Side-chain preferences of a nanobody designed against the ribonuclease VapC

The target was a bacterial VapC, a ribonuclease of a family that supplies the toxin in many toxin–antitoxin systems.

Target sequence: MIIADTNIFLAVLLEEPEREALIRLTSGEIVVAPEVLPYEMGNALSALVKKGRIVEDDAGRVLHYARQIPVQLKPVDIAVALSIAVSAGIYAYDAYFIQTALSFRCPLLTLDRRMRQVAQEVGVEVMEVVL

Starting nanobody sequence: EVQLLESGGGEVQPGGSLRLSCAASGFTVTSLYMSWYRQAPGKQREWVSVINYLGKTRYAESVKGRFTISRDNAKNTLYLQMSSLRAEDTAVYYCVRLPNPLLGSSVGGPTYWGQGTLVTVKP

Backbone model:
């Protein structure tokens, strides 16, 4: 099992340079995320359209394919996640992914350096992405 | 049932142009990765071009600037516009539907190949 943050999904769906590496790293794995993932995807896609980075039709296609990723959405222990967030000085939404990785004792896949650092500090294994 | 039917092959002089078509049925060409491959006599199949579900295109170095992949959503048809044709472009050209790789296990169907259409560039 692998916990993937929102940017992992976006990198694959938007065909960022990391895409092939991420597909290889998750091959044969069960991909897991906290229940907030779909809402974070929606927010990120709307922001990309607003910034002119993608067009509206592309956002719809990305959302369509995002729903085909076989992700297991898990409830979050918000109290534990909040403790991590306050202690490490990160936003609670990032801590939800770290708490989910703790709860299921599985590695975290993220492209964010701060999330990697905080995850390692609380004893979560962080997968290395090699291009 | 998935079917891919290529057409538009034929004989052409060097520097000439052809447009290959691939009529698809059993799926929507805009929802998957679509590709052209070719096989010259006595050689291995080689990748020519791909268009992804976002409409982004990539080309083999040997055809870049001369070939254009496109699709027509209304006709459910994939195209390969070939220009500045050379003798080395002589091959059977195949329309291909590729699996859609995503995170975790695969969620696409198998790779499907058309029957091919012959392009001959004569000196």
């Amino acid at each position: 099992m692998i916990i993937a943050d929102t940017n992992i999904f976006l990198a694959v769906l938007l065909e960022e340079p990391e895409r092939e590496a991420l597909i290889r790293l998750t091959s044969g794995e069960i991909v897991v995320a906290p229940e907030v993932l779909p809402y974070e995807m929606g927010n990120a896609l709307s922001a990309l359209v607003k910034k002119g980075r993608i067009v509206e039709d592309d956002a719809g296609r990305v959302l369509h394919y995002a729903r085909q990723i076989p992700v297991q959405l898990k409830p979050v222990d918000i109290a534990v996640a909040l403790s991590i967030a306050v202690s490490a000085g990160i936003y609670a939404y990032d801590a939800y992914f770290i708490q989910t990785a703790l709860s299921f004792r599985c590695p975290l896949l993220t492209l964010d350096r701060r999330m990697r650092q905080v995850a390692q500090e609380v004893g979560v294994e962080v997968m290395e992405v090699v291009l | 049932e998935v079917q891919l039917l290529e057409s538009g092959g034929g004989e052409v002089q060097p520097g000439g142009s052809l447009r290959l078509s691939c009529a698809a049925s059993g799926f929507t060409v805009t929802s998957l990765y679509m590709s052209w491959y070719r096989q010259a006599p006595g050689k291995q199949r080689e990748w020519v071009s791909v268009i992804n579900y976002l409409g982004k295109t990539r080309y083999a170095e040997s055809v870049k600037g001369r070939f254009t992949i496109s699709r027509d959503n209304a006709k459910n048809t994939l195209y390969l516009q070939m220009s500045s044709l050379r003798a080395e472009d002589t091959a059977v050209y195949y329309c291909v539907r590729l699996p859609n790789p995503l995170l975790g296990s695969s969620v696409g169907g198998p790779t499907y190949w058309g029957q091919g259409t012959l392009v001959t560039v004569k000196p």

The site on VapC was largely helical. It included a nonpolar patch around F9, V12 and I23, the charged residues E15, R19, D58 and R61, and a stretch running from Y65 to P70. The binder addressed it with all three complementarity-determining regions (CDRs). Each candidate was made from the best design so far, the incumbent, and compared with it. However plausible, the structures and binding effects described here were computed, not measured.

1. The first candidate carried N100I in CDR3, where asparagine had only grazed target Y65. With this swap, the nanobody ended up a far stronger predicted binder. Isoleucine rested against Y65, and binder K56 gained a hydrogen bond to the backbone of target L14. A nonpolar side chain probably covered the aromatic ring better than an amide had. This candidate became the incumbent.

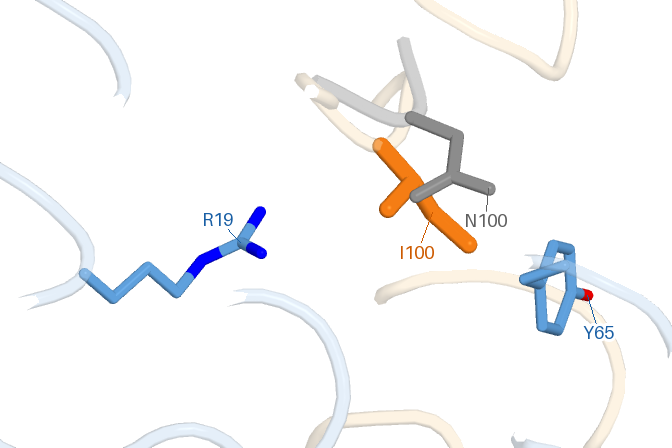
N100I beside target R19 and Y65, with the old side chain in gray, the new one in orange and target residues in blue. In every panel, a dashed line is a polar contact in that particular model; a bond that most other predictions lack is treated as absent in the text.

2. I100P replaced the isoleucine lying against target Y65. The mutation was flagged for a large predicted loss of affinity and was dropped. Proline still reached Y65, but despite gains elsewhere, binder L103, S105 and V107 lost contact with target I69, P70 and Y65, respectively. Its constrained backbone may have reshaped CDR3.

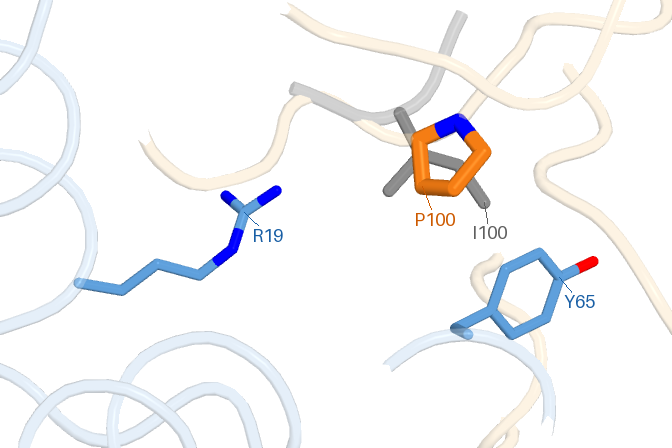
I100P with target R19 and Y65.

3. Y53K/I100E changed the same isoleucine and a CDR2 tyrosine that had touched target R61 and Y65 and hydrogen-bonded to the backbone of L13. Our model estimated that the pair greatly diminished binding, so the incumbent stood. No reliable bound arrangement emerged. Placing charges against the target's aromatic ring may have been costly, but neither mutation could be blamed individually.

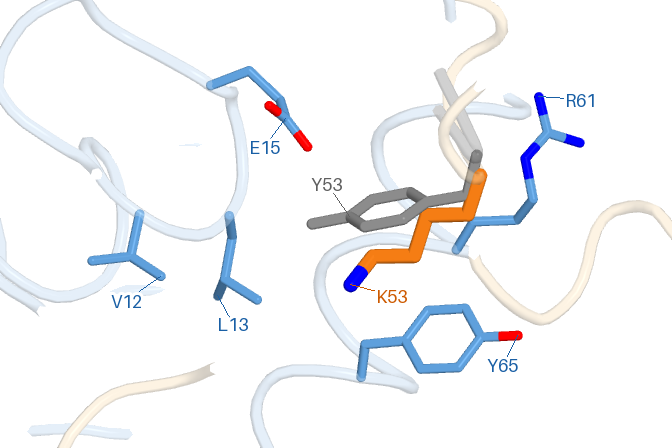
Y53K with target L13, E15, R61 and Y65.

4. S31I/I100V altered two binder contacts with target Y65: a backbone hydrogen bond from S31 in CDR1, and the side chain of I100. The swaps left predicted binding about level with the incumbent, which was retained. Both contacts survived, although binder N52 lost its hydrogen bond to target E15. Valine presumably preserved the branched, nonpolar character of isoleucine, while the backbone bond did not require serine.

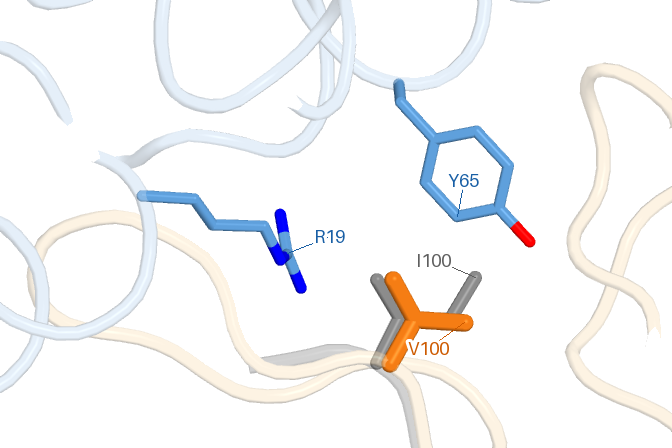
I100V with target R19 and Y65.

5. Y53F/S105V removed the hydroxyls from the tyrosine bonded to target L13 and from a CDR3 serine touching target P70. The pair was flagged as having little predicted effect on affinity and was not kept. Binder F53 lost the L13 bond but lay against target R61, V62 and Y65, with a backbone hydrogen bond to R61. Valine maintained the P70 contact. The ring at position 53 therefore seemed more important than its hydroxyl.

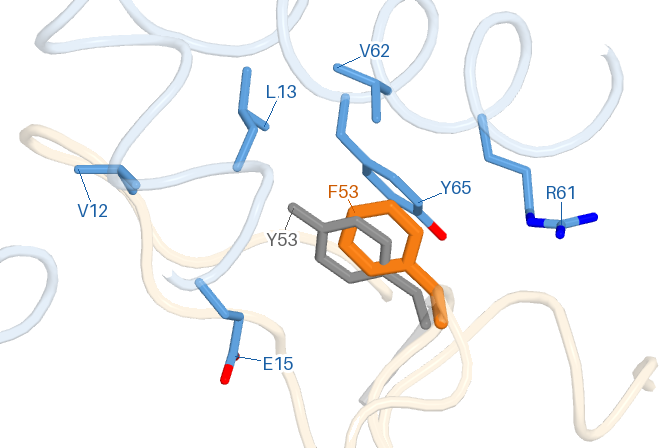
Y53F with target L13, R61, V62 and Y65.

6. S105L changed only the serine beside target P70. Our model estimated that binding was essentially unchanged, and the incumbent remained. Leucine also touched P70, while binder L102 gained contact with target Y65 and binder N52 lost its hydrogen bond to target E15. The added bulk reached no new partner, which may explain the lack of benefit.

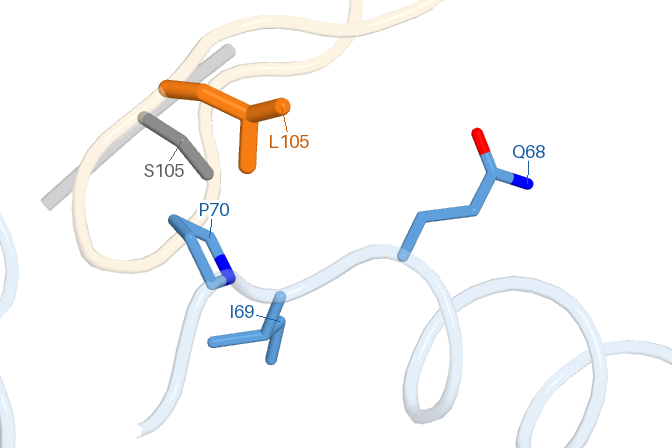
S105L with target Q68, I69 and P70.

7. L103H/V107Y replaced two CDR3 residues. The leucine had nestled among target I8, F9, V12, L22, T26 and I69, and the valine had met Y65 and Q68. These swaps produced a far weaker predicted binder, which was discarded. The complex could not be modelled with confidence. Polar histidine may have suited the nonpolar patch poorly, or tyrosine may have been too large for its place.

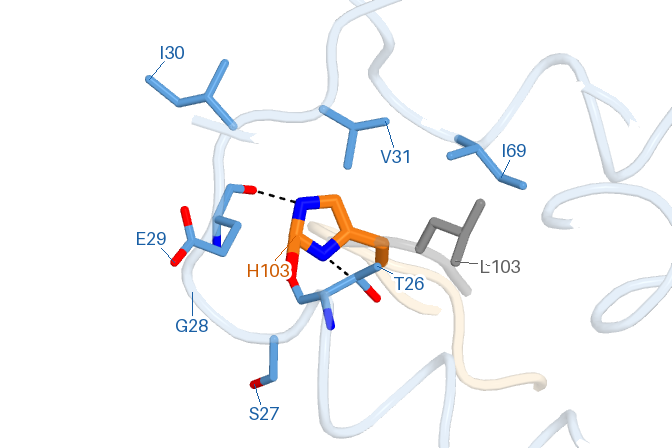
L103H with target T26, V31 and I69.

8. N52R/L103S changed that leucine together with a CDR2 asparagine hydrogen-bonded to target E15. The pair was flagged for a predicted loss of affinity and was set aside. Serine made a hydrogen bond to target T26 but gave up the nonpolar contacts. Arginine still touched E15 and formed a salt bridge with target E20, yet approached the positively charged target R19. Lost burial, repulsion or both probably outweighed the new polar bonds.

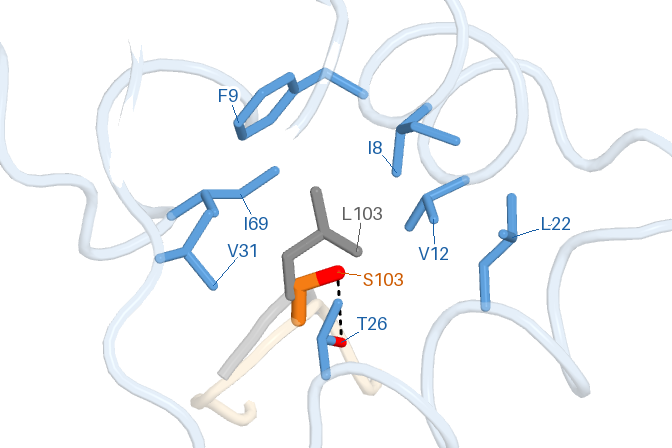
L103S with target I8, F9, V12, L22 and T26.

9. L102I moved the branch point of a CDR3 side chain resting on target I69. Our model estimated that this diminished binding, so leucine stayed. Isoleucine kept the I69 contact, but binder L103 lost its own, and the backbone of binder G104 bonded to target T26. Branching nearer the backbone may have shifted the loop unfavorably.

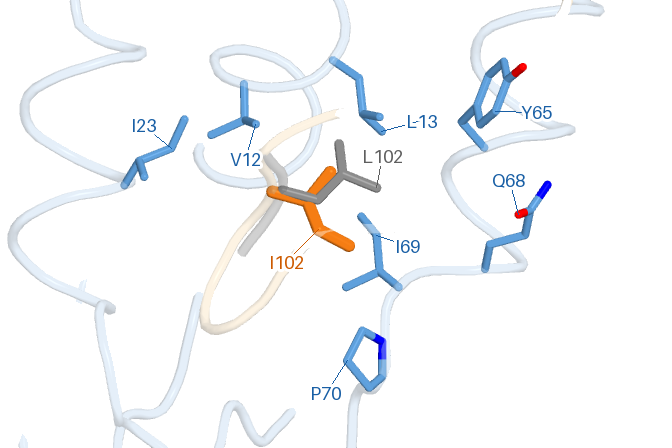
L102I with target V12, L13, Y65 and I69.

10. Y53R replaced the tyrosine that had bonded to target L13 and lain against R61 and Y65. After this swap the nanobody was predicted to bind far more weakly, and the incumbent was kept. Arginine retained only the Y65 contact, and binder L54 parted from target D58. As phenylalanine had been tolerated, the likely causes were loss of the ring and a positive charge near target R61.

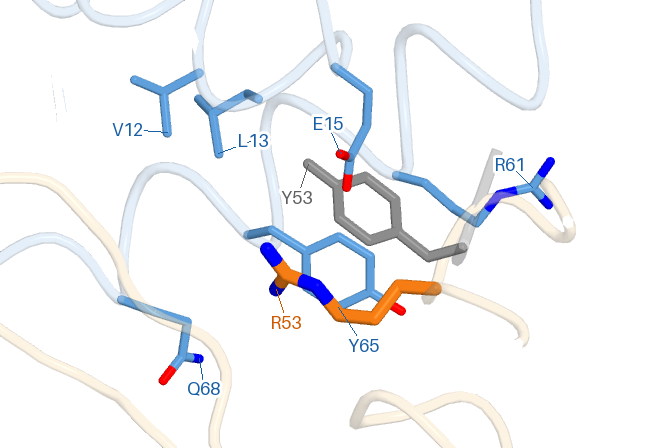
Y53R with target L13, R61, Y65 and Q68.

11. N52T exchanged the asparagine bonded to target E15 for threonine. The mutation was flagged for a predicted gain in affinity and joined N100I in the incumbent. Threonine preserved the hydrogen bond, while binder L54 now touched E15 and binder K56 bonded to its backbone. Binder L102 also reached target Y65. The compact side chain may have let CDR2 settle more closely around the glutamate.

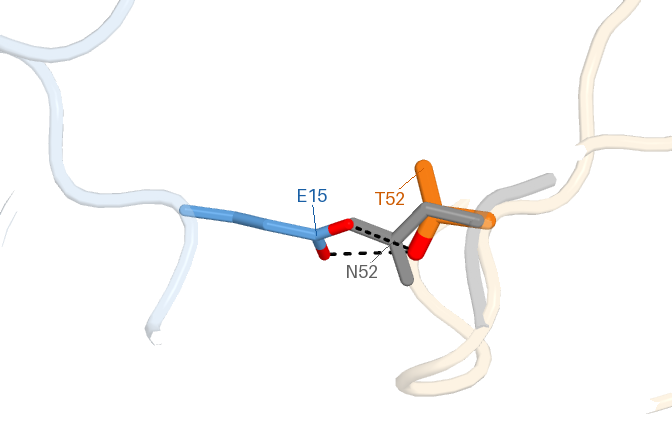
N52T with target E15.

12. L32T/S105I changed a CDR1 leucine that had only brushed target Y65, along with the serine on target P70. Our model estimated that the pair boosted binding, and both mutations were carried forward. Threonine made no lasting target contact, whereas isoleucine spanned Q68 and P70. Binder T30, L54 and L102 gained contact with target R61, V62 and V12, respectively, although binder L103 withdrew from target I8, L22 and I69. Broader coverage at position 105 may have helped, but neither mutation was examined alone.

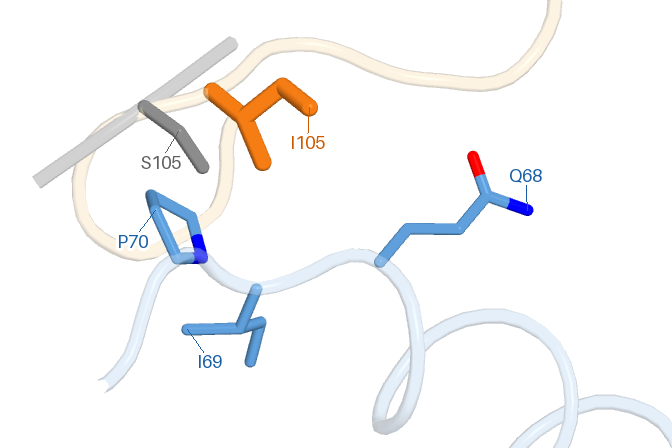
S105I with target Q68, I69 and P70.

13. T52K/V107Q replaced the threonine bonded to target E15 and the valine against target Y65 and Q68. With both swapped in, the candidate ended up a much weaker predicted binder and was rejected. Lysine touched E15 but formed neither a hydrogen bond nor a salt bridge, and glutamine found no consistent partner. Either loss could have contributed, and an opposite charge apparently did not ensure pairing with the glutamate.

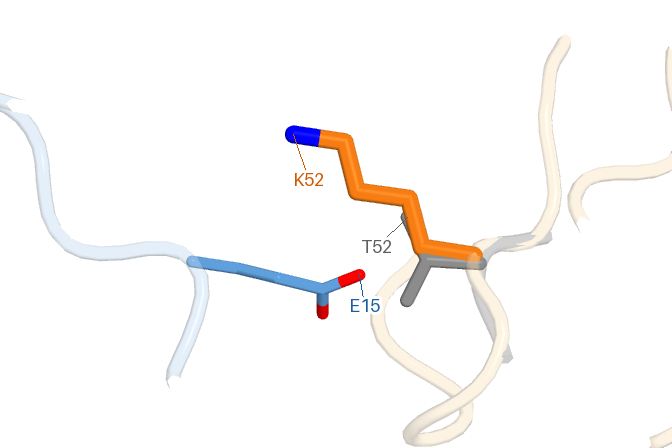
T52K with target E15.

14. T30S/T52N changed a CDR1 threonine that had met target R61 through close contact and a backbone hydrogen bond, and restored asparagine beside target E15. The pair was flagged for lower predicted affinity, so both threonines stayed. Serine scarcely reached R61, asparagine touched E15 without bonding, and binder Y53 and L54 lost contact with E15. This agreed with the earlier preference for threonine at position 52, although T30S may have shared the cost.

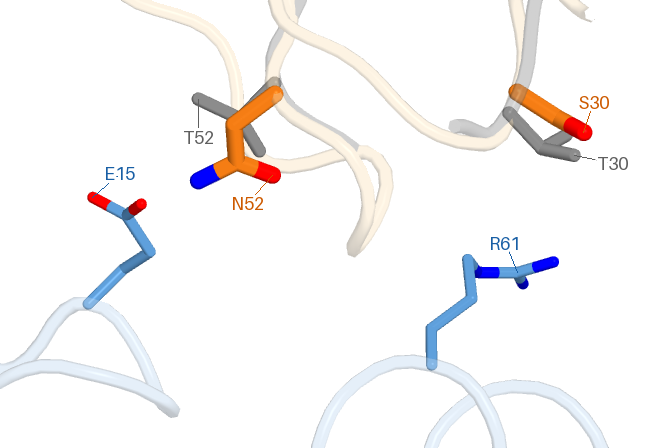
T30S/T52N with target E15 and R61.

15. L102M/G104L altered a leucine contacting target V12, L13, Y65 and I69, and a glycine at the fringe of target P70. Our model estimated no appreciable change in binding, and neither mutation was retained. Methionine kept only L13 and Y65, while the new leucine reached target T26, V31 and P70. Gains at one position may have offset losses at the other.

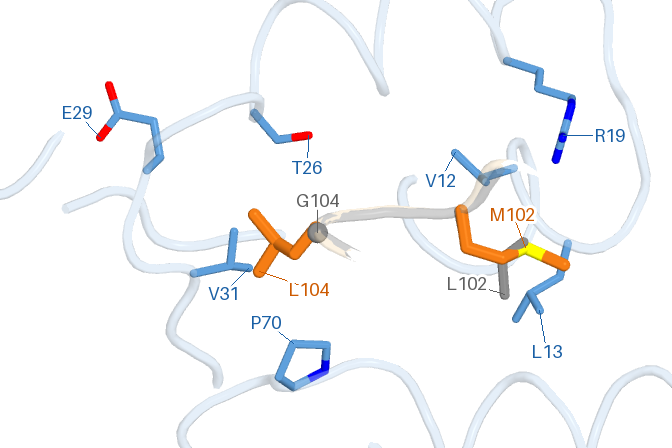
L102M/G104L with target V12, L13, T26, V31 and P70.

16. P101G/V107I replaced a CDR3 proline whose backbone bonded to target R19, and the valine on target Y65 and Q68. The swaps yielded a weaker predicted binder, leaving the incumbent in place. Both positions kept their contacts, but binder T30 and Y53 no longer rested against target R61, nor binder L54 against target V62. The local contacts did not explain the result, though glycine may have loosened the loop.

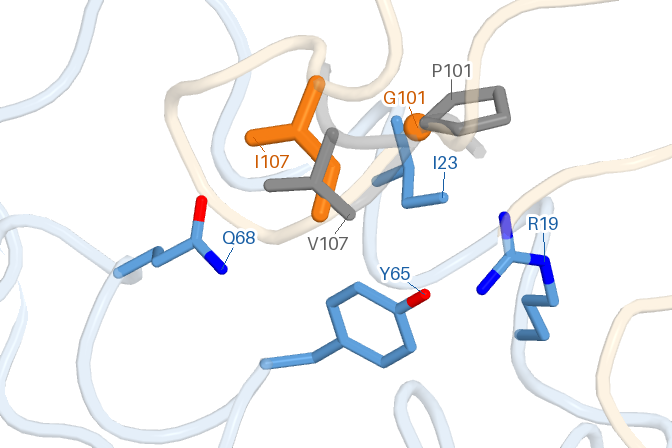
P101G/V107I with target R19, I23, Y65 and Q68.

17. L103V shortened the leucine that now lay among target F9, V12, I23 and T26. The mutation was flagged as roughly neutral for predicted affinity and was not adopted. Valine kept V12 and T26 and exchanged the others for I69, while binder T30 eased away from target R61. A smaller side chain apparently sufficed here if it remained nonpolar.

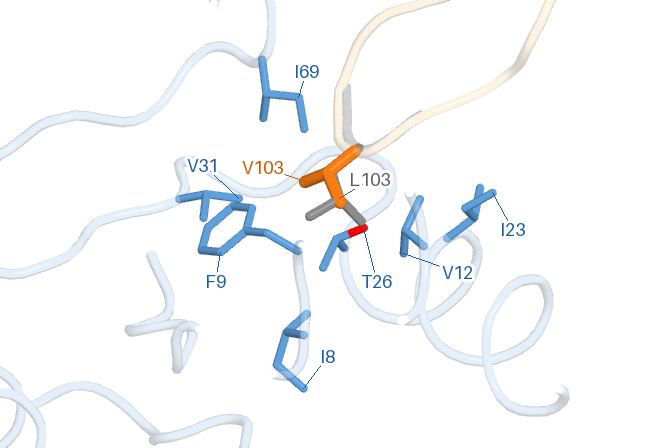
L103V with target F9, V12, I23, T26 and I69.

The best design overall was candidate 12, which carried L32T/N52T/N100I/S105I relative to the start. It was predicted to bind far better than the starting nanobody, and its interface was modelled with confidence.

Final sequence: EVQLLESGGGEVQPGGSLRLSCAASGFTVTSTYMSWYRQAPGKQREWVSVITYLGKTRYAESVKGRFTISRDNAKNTLYLQMSSLRAEDTAVYYCVRLPIPLLGISVGGPTYWGQGTLVTVKP

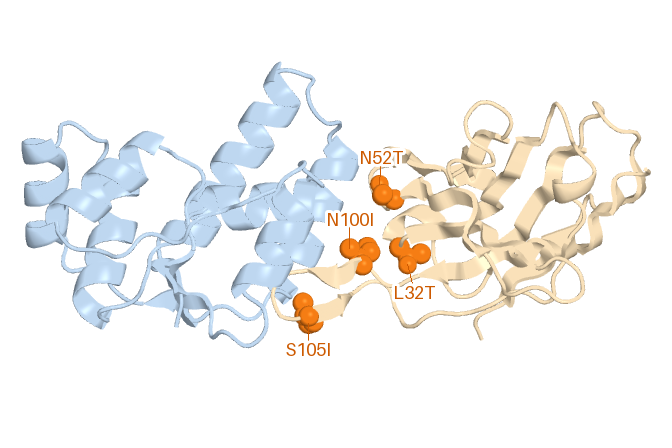
The final complex, with the target in pale blue, the binder in pale orange and side chains that differ from the start as orange spheres.

Taken together, the predictions favored a nonpolar CDR3 spread across target Y65 and the patch around V12. Binder position 100 gave the clearest gain with isoleucine, and valine appeared acceptable. Leucine was preferred to isoleucine at 102, whereas either leucine or valine served at 103. The best design also held T30, T32, P101, I105 and V107, although the evidence for these came only from paired mutations. In CDR2, the predictions favored threonine at 52, hydrogen-bonded to target E15, and an aromatic ring at 53 against target R61 and Y65.

The clearest substitutions to avoid in the binder were proline at 100 and arginine at 53. Paired mutations also argued, less directly, against long positive side chains at 52, lysine at 53, glutamate at 100, glycine at 101, polar residues at 103, and glutamine or tyrosine at 107. Predicted binding to this site seemed to depend more on closely fitting side chains than on added charge or bulk.